The target is a sigma factor-like helix-turn-helix DNA-binding protein from Neglectibacter timonensis, and the binder covers a broad face built from its helices. That face is a mixture. Greasy side chains (isoleucine, leucine, valine, methionine) form patches along it, and charged and polar residues sit among and around them. A good partner has to bury the first kind and answer the second.

The binding effects described here come from computation; nobody has measured them at the bench. The same is true of the structures.

Target sequence: MTEENRRPHREEKTGQRTPKEFLAKYRDLGQSIDAKNQQILELRTQAVRLGSSNFGSRVQHTRNDRMSRAVAEIIDLMGEIEVEVLRRKTAMQEIERAIEQVEDGVQREVLRWRYLTNLNMEEIAGKMGYSRMQVSRIHGRALEAIRSMLEQKSGEETEKAEISGKGREE

The starting binder is an 82-residue miniprotein with two helices joined by a loop, and both helices lie against the target.

Starting binder sequence: DDDDDDDDDAIIDILYFAFQFIASARQNFFDAFDLFDRFTDNPDSFDDDDFFYFLFIQKFLRDLLYALFFFFQRIIRRRRRR

The predicted pose of the binder on its target:
């Protein structure tokens, strides 16, 4: 049992994303946006119930305070959604560019189905006429292609920062 | 006189209606955007102009809600001082 069978493992990313994390950002932001929109719907429903309550004077002051807080929370959530919608658009563009650089067309198609359309492996297999096992293997190879791109990009960013830190003229 | 409290109650009722109207409009635009973005594999079906239109509408509606919230706070504070 020698270590020649060991695969290099780079799980210790200190701010560098794995291929899966990079590709999943579009889906993750979509889920976050959906959760925040659901919170807005719940707050709106609570505000309606408060507005239709009995209007006793003491109850009305408590009701108006809760209504005011609900509206403030909705405003905050809308602002967060606006930021995340923009980030999701940017993430989609980055993911599309990376997928387009993958040379194997079947690998590109699996990545698009998985990360931009969010199909699971069985659904992708059905769409492409492959077995689930074949899709899983293609997906693994596609992730390695993405890994290579991410490692090259990180090296370029380090070189640009070093050049940018070059001295100033007198 | 208590006429100011009756006017404030009418204003508060109008603000509740305005809130529901703006929140409904916001949800309609969000649902249209989300449906279009999620149920098509074709990026060209939702181009950059549609995307920026959605952001503009969402920001406009949020600014209206903020103005509503600010006005509502002033009415509530004025009423408490009585």
């Amino acid at each position: 049992m020698t270590e020649e069978n060991r695969r290099p493992h780079r799980e210790e990313k200190t701010g560098q994303r794995t291929p899966k994390e990079f590709l999943a950002k579009y889906r993750d932001l979509g889920q976050s946006i959906d959760a925040k929109n659901q919170q807005i719907l719940e707050l709106r429903t609570q505000a309606v119930r408060l507005g239709s309550s009995n209007f006793g004077s003491r109850v009305q002051h408590t009701r108006n305070d809760r209504m005011s807080r609900a509206v403030a929370e909705i405003i905050d959530l809308m602002g967060e959604i606006e930021v995340e919608v923009l980030r999701r658009k940017t993430a989609m563009q980055e993911i599309e560019r990376a997928i387009e650089q993958v040379e194997d067309g079947v690998q590109r198609e699996v990545l698009r189905w998985r990360y931009l359309t969010n199909l699971n492996m069985e659904e992708i297999a059905g769409k492409m006429g492959y077995s689930r096992m074949q899709v899983s293997r293609i997906h693994g190879r596609a992730l390695e292609a993405i890994r290579s791109m991410l490692e090259q990009k990180s090296g370029e960013e380090t070189e640009k920062a070093e050049i940018s830190g070059k001295g100033r003229e007198e | 006189d208590d006429d100011d409290d009756d006017d404030d109650d009418a204003i508060i009722d109008i603000l509740y209606f305005a809130f529901q109207f703006i929140a409904s409009a916001r949800q309609n635009f969000f649902d249209a955007f989300d449906l279009f973005d999620r149920f098509t594999d074709n990026p060209d079906s939702f181009d950059d102009d549609d995307f920026f239109y959605f952001l503009f509408i969402q920001k406009f509606l949020r600014d209206l809600l903020y103005a509503l919230f600010f006005f509502f706070q002033r009415i509530i504070r004025r009423r408490r001082r009585r």

In the starting model, helix 1 of the binder sets F19 against the target's A47, M67, V71 and I74, while F30 meets the target's I33 and N37. On helix 2, F51 and L55 cover the target's V85 and L86, and F69 sits over S68, V71, A72 and I75. Charged pairs frame these patches: binder D48 with target K89, binder R62 with target E82, and binder R80 with target D65.

Each variant below is compared with the best design so far, which at first is the starting binder.

## Variant R62Q

I'd welcome your opinion on whether R62Q pushes the affinity of the binder up or down.

Prediction: Down, and by a large margin. The best design so far stays as it is.

R62 sits in helix 2 of the binder. It forms a salt bridge with the target's E82 and also lies against I75, M78 and G79. Glutamine is polar but uncharged, so it cannot replace that salt bridge, which probably explains much of the predicted loss. The model finds no pose it trusts for this variant, so there are no new contacts to read.

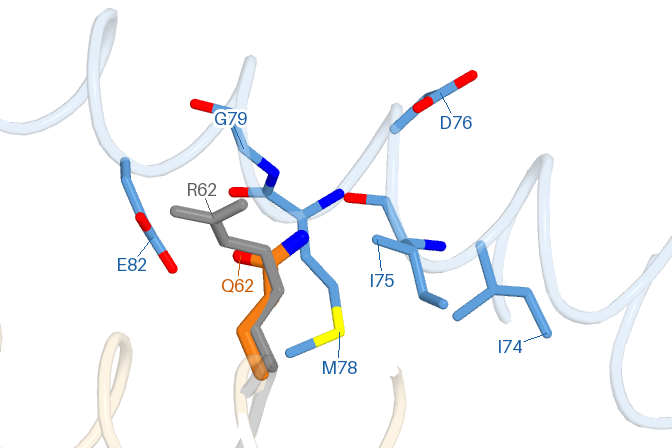
R62Q close-up, with the old side chain in gray, the new one in orange and target residues including I75, M78 and E82 in blue. Here and below, any dashes link polar atoms that lie close in one sampled model; the description keeps to bonds found in a majority of the models.

## Variant Y16L + R62V

Could you possibly give me your verdict on Y16L + R62V: a help, a hindrance, or neither for binding the target?

Prediction: A hindrance, and a large one. Neither substitution is kept.

Y16, in helix 1 of the binder, rests on the target's G51 and M67 and hydrogen-bonds to N64. Leucine keeps some grease but has no hydroxyl for such a bond. At position 62, valine is short and uncharged, so the bridge to the target's E82 is lost again. That second change is a likely contributor, since R62Q alone is also predicted to do badly. The share owed to Y16L can't be separated, and once more no reliable pose emerges.

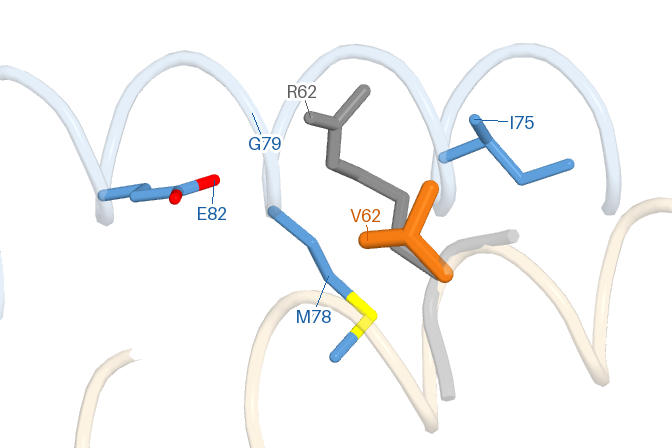
R62V close-up, showing the target's I75, M78, G79 and E82.

## Variant F51M + R62S

Compare the F51M + R62S variant with the best design so far: which binds the target more tightly?

Prediction: The best design so far does, by a wide margin. It carries on unchanged.

F51 lies near the start of helix 2 in the binder, against the target's V85, L86 and K89. Methionine is also greasy, though not aromatic. Serine at position 62 is small and neutral, and can neither pair with the target's E82 nor cover the surface arginine does. The lost charge is again the likelier problem, but this pair doesn't isolate it, and the model offers no dependable pose.

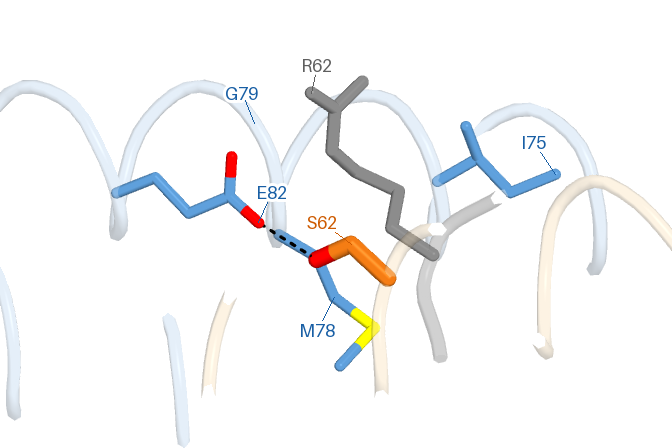
R62S close-up, showing the target's I75, M78, G79 and E82.

## Variant D44S

Is D44S expected to increase the affinity of the binder for the target?

Prediction: Yes, an increase is expected, and a clear one. D44S is carried forward.

D44 belongs to the loop between the binder's helices and has no steady contact with the target. The new S44 makes only a slight contact with the target's E96. One plausible reason for the gain is that an acidic side chain no longer sits near an acidic target residue. Contacts also shift elsewhere: the side chain of Y16 now hydrogen-bonds to the backbone of the target's A47 instead of to N64, and R26 forms a salt bridge with E82.

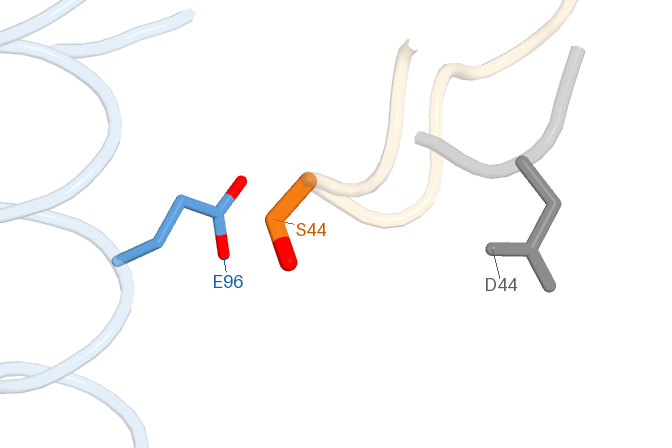
D44S close-up, showing the target's E96.

## Variant I76D

I'd like your view on I76D: does it push the affinity of the binder up or down?

Prediction: Down, plainly. The substitution is dropped.

I76 is in the last stretch of helix 2 in the binder, resting on the target's N64. Aspartate hydrogen-bonds to that same N64, but it also brings a negative charge close to the target's D65. That repulsion probably outweighs the new bond. Farther away, R26 loses its salt bridge with E82, so the substitution may not act through position 76 alone.

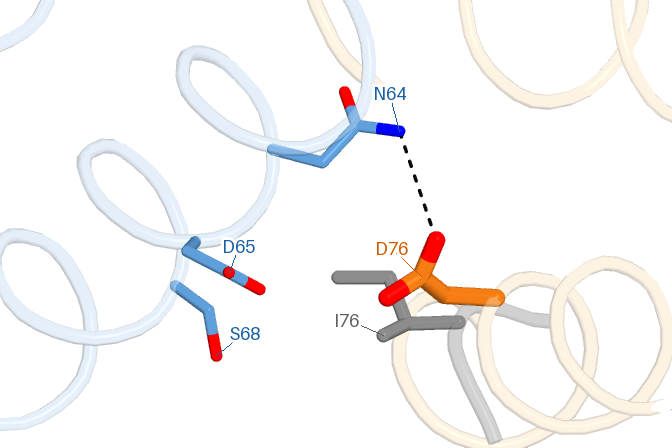
I76D close-up, showing the target's N64, D65 and S68.

## Variant I12S + Y66L

What is your verdict on I12S + Y66L: a help, a hindrance, or neither for binding the target?

Prediction: A hindrance, of plain size. Both substitutions are left behind.

I12, in helix 1 of the binder, only grazes the target's N64, and serine there gains a hydrogen bond to it. Y66, in helix 2, covers the target's I75, and leucine still does. Judged by these local contacts, the variant ought to hold its own, so they don't explain the predicted loss. Nor can the pair show which substitution matters more.

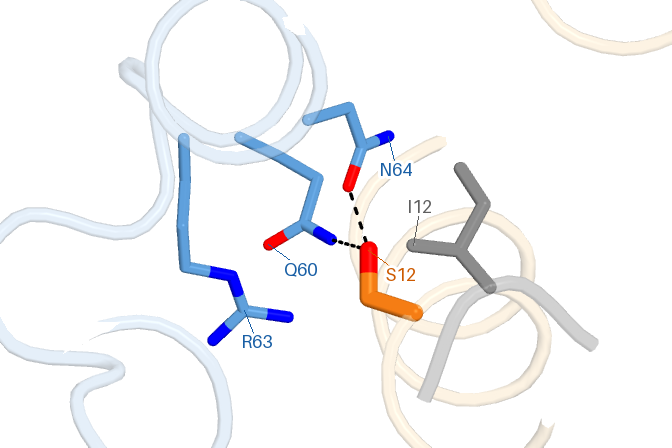
I12S close-up, showing the target's Q60, R63 and N64.

## Variant A23L + F51M

Set the A23L + F51M variant beside the best design so far: which binds the target more tightly?

Prediction: The A23L + F51M variant, by a clear step. Both substitutions join D44S in the best design so far.

A23, in the middle of helix 1 in the binder, touches only the target's R44. Leucine keeps that contact and adds I74. At position 51, methionine gives up phenylalanine's contact with the target's V85 but holds on to L86 and K89. The larger greasy surface at position 23 may account for the gain, but the two substitutions arrive together, so neither can be given the credit.

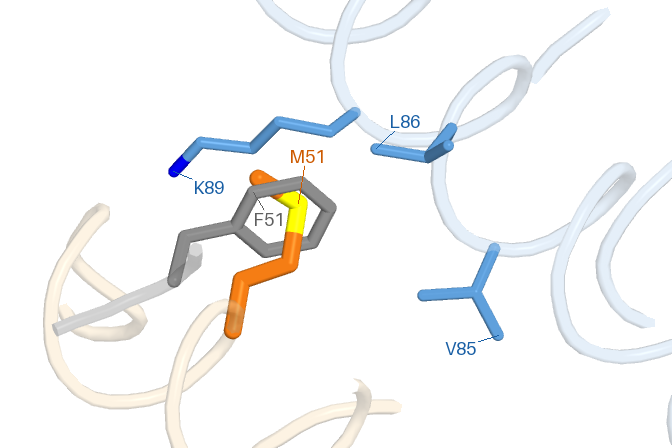
F51M close-up, showing the target's V85, L86 and K89.

## Variant Q20E + P43W

Is Q20E + P43W expected to increase the affinity of the binder for the target?

Prediction: No; no real change is expected. The best design so far stands.

Q20, in helix 1 of the binder, lies against the target's A47 and V48, and its side chain hydrogen-bonds to the backbone of A47. Glutamate trades this for a salt bridge with the target's R44, a sensible match of opposite charges. In the loop, P43 sits against the target's Y26 and L116, while tryptophan makes only light contact with E96 and R112. Gains and losses may roughly cancel, though the pair can't prove it.

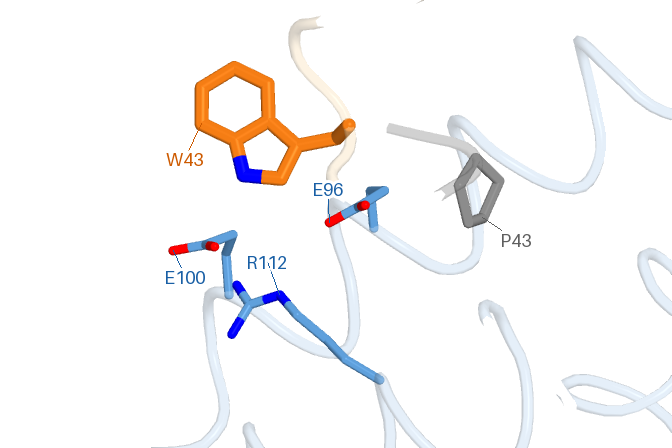
P43W close-up, showing the target's E96, E100 and R112.

## Variant F69Y

Does F69Y push the affinity of the binder up or down, in your opinion?

Prediction: Neither direction, it seems. F69 stays.

F69, in helix 2 of the binder, covers the target's S68, V71, A72 and I75. Tyrosine touches the same four residues. It keeps the aromatic ring and adds only a hydroxyl, which probably explains why so little changes.

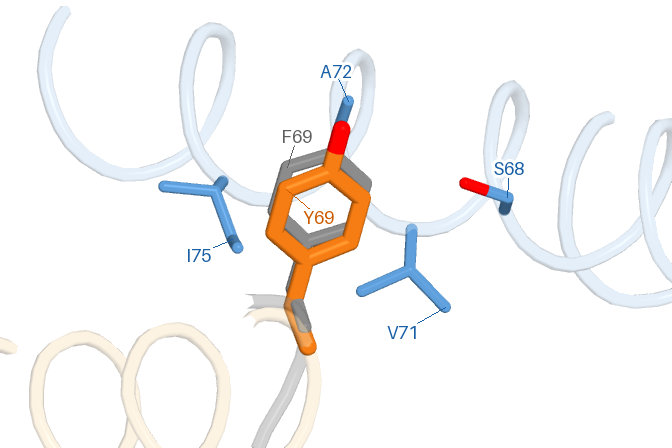
F69Y close-up, showing the target's S68, V71, A72 and I75.

## Variant N42G

Would you call N42G a help, a hindrance, or neither for binding the target?

Prediction: Neither, really. N42 is retained.

N42 is a loop residue of the binder with no lasting contact to the target, and glycine manages only a faint one with T117. With so little at stake here, a flat result is unsurprising. Y16 does lose its contacts with the target's L50 and G51, yet the predicted affinity holds.

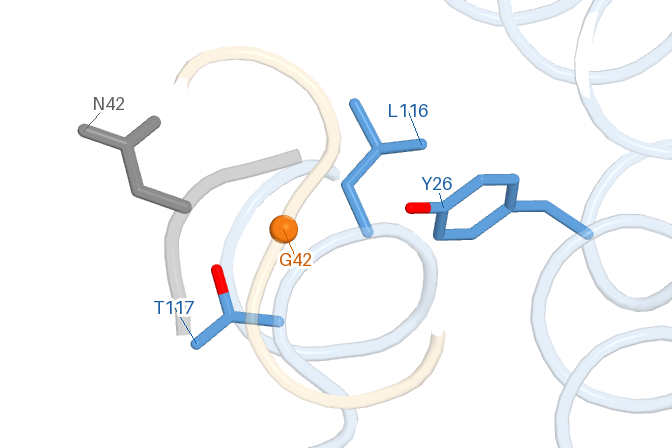
N42G close-up, showing the target's Y26, L116 and T117.

## Variant R80K

Between the R80K variant and the best design so far, which binds the target more tightly?

Prediction: Neither; they look equivalent. R80 remains.

R80 lies near the tail of helix 2 in the binder, in a salt bridge with the target's D65. Lysine preserves that bridge and also touches H61. Both side chains are long and positively charged, so the exchange is probably close to like for like.

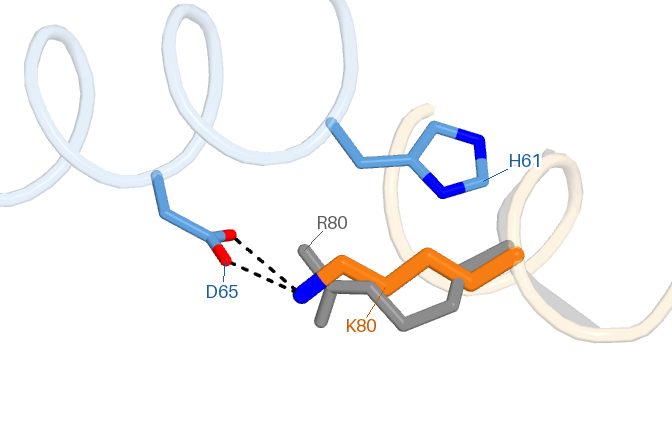
R80K close-up, showing the target's H61 and D65.

## Variant K59M + Y66F

Is K59M + Y66F expected to increase the affinity of the binder for the target?

Prediction: No; about the same affinity is expected. Neither substitution is taken up.

Both positions are in helix 2 of the binder. K59 only brushes the target's E82, and methionine settles against it more firmly. Y66 covers the target's I75, and phenylalanine does the same without the hydroxyl. An aromatic ring over a greasy residue survives the change, which may be why nothing is lost.

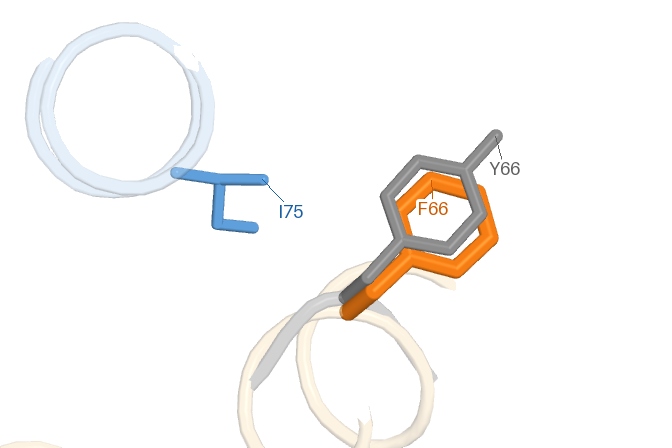
Y66F close-up, showing the target's I75.

## Variant Q73R

Which way would you say Q73R pushes the affinity of the binder, up or down?

Prediction: Neither way, as far as the model can tell. Q73 is kept.

Q73, in helix 2 of the binder, hydrogen-bonds to the target's S68, and arginine makes a hydrogen bond to the same residue. Both side chains are polar and long enough to reach it, which likely explains the tie. The binder's P43 loses its contact with the target's Y26, with no visible cost.

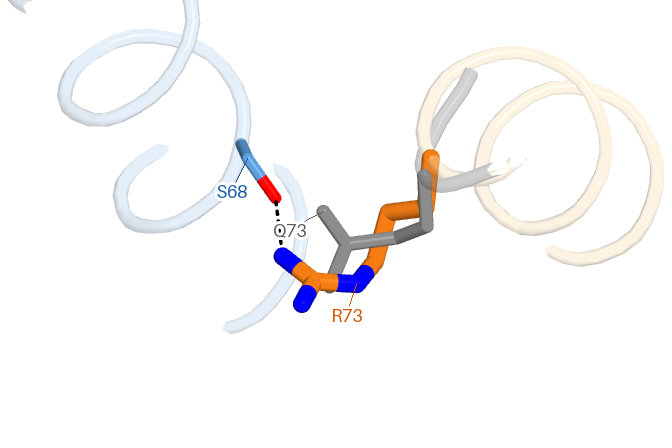
Q73R close-up, showing the target's S68.

## Variant L23I + R26K

For binding the target, is L23I + R26K a help, a hindrance, or neither?

Prediction: Neither. L23 and R26 both stay.

In helix 1 of the binder, isoleucine at position 23 touches the target's R44 and I74, just as leucine does. Lysine at position 26 keeps arginine's hydrogen bond to N37 and its contacts with I40 and M78. Greasy replaces greasy and positive replaces positive, so an even result fits the chemistry.

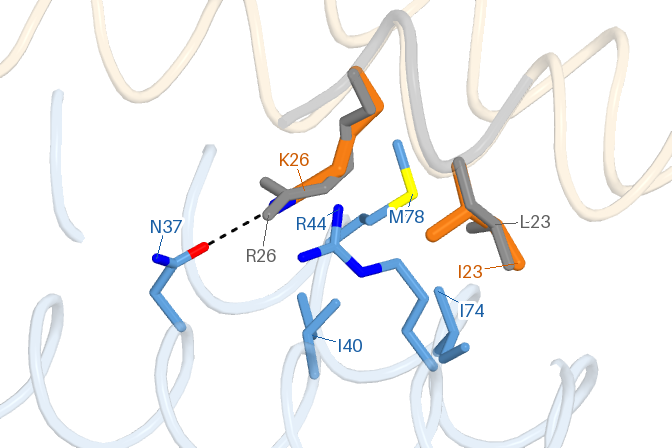
L23I and R26K close-up, showing the target's N37, I40, R44, I74 and M78.

## Variant D9E

Compare the D9E variant with the best design so far: does either bind the target more tightly?

Prediction: Neither; the two look equal. D9 is unchanged.

D9, near the start of helix 1 in the binder, makes only marginal contact with the target's Q60, and so does glutamate. The charge is the same and the side chain is slightly longer, which probably matters little at such a light contact.

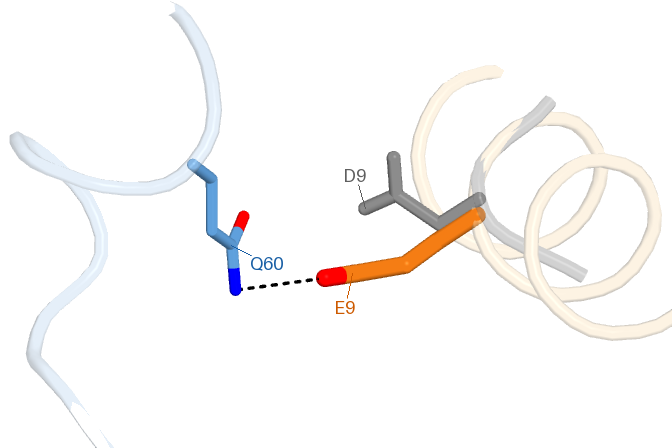
D9E close-up, showing the target's Q60.

## The best design

The best design overall is the starting binder with A23L, D44S and F51M. Its predicted affinity is far better than that of the starting design, and its modelled interface is confident.

Final binder sequence: DDDDDDDDDAIIDILYFAFQFILSARQNFFDAFDLFDRFTDNPSSFDDDDMFYFLFIQKFLRDLLYALFFFFQRIIRRRRRR

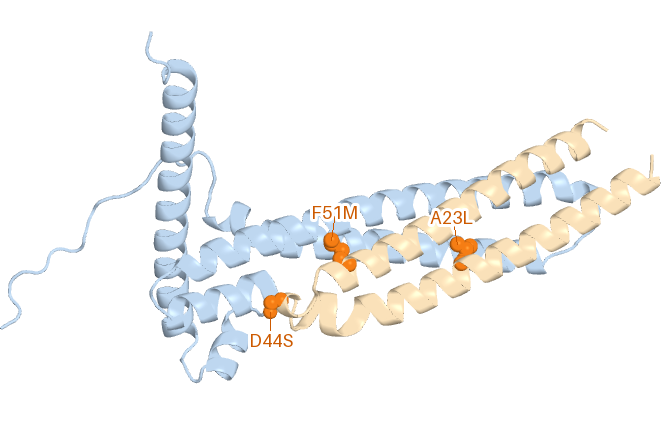
The whole final complex, with the target in pale blue, the binder in pale orange and the side chains changed from the start (A23L, D44S, F51M) as orange spheres.

## What this target wants from a binder

The predictions favor a binder that covers the target's greasy patches and meets its charges with opposite ones.

Position 62 stands out. It calls for a long, positively charged side chain that can pair with the target's E82 while lying along I75 and M78. Glutamine alone is predicted to be very costly there, and valine and serine fare as badly, though each comes with a second substitution. Lysine is untried at this position. At position 80, either arginine or lysine serves to pair with the target's D65.

Greasy contact matters along both helices. Position 23 suits leucine, and isoleucine appears equivalent, although it was tried together with R26K. Position 51 accepts methionine in the best design, but its own contribution is unknown. Position 69 wants an aromatic ring over V71, A72 and I75, and tyrosine does as well as phenylalanine. At position 66, phenylalanine with K59M is harmless, while leucine with I12S goes with a loss that can't be assigned.

Some places are forgiving. Position 73 needs a polar side chain that reaches S68, and glutamine or arginine will do. Positions 9 and 42 touch the target so lightly that the small changes tried there hardly register.

What to avoid is negative charge near the target's own acids. Aspartate at position 76, close to D65, is predicted to hurt, and removing aspartate from position 44, near E96, is predicted to help. This is a tendency and not a law, since the binder's D34 still sits near the target's D34 in the best design.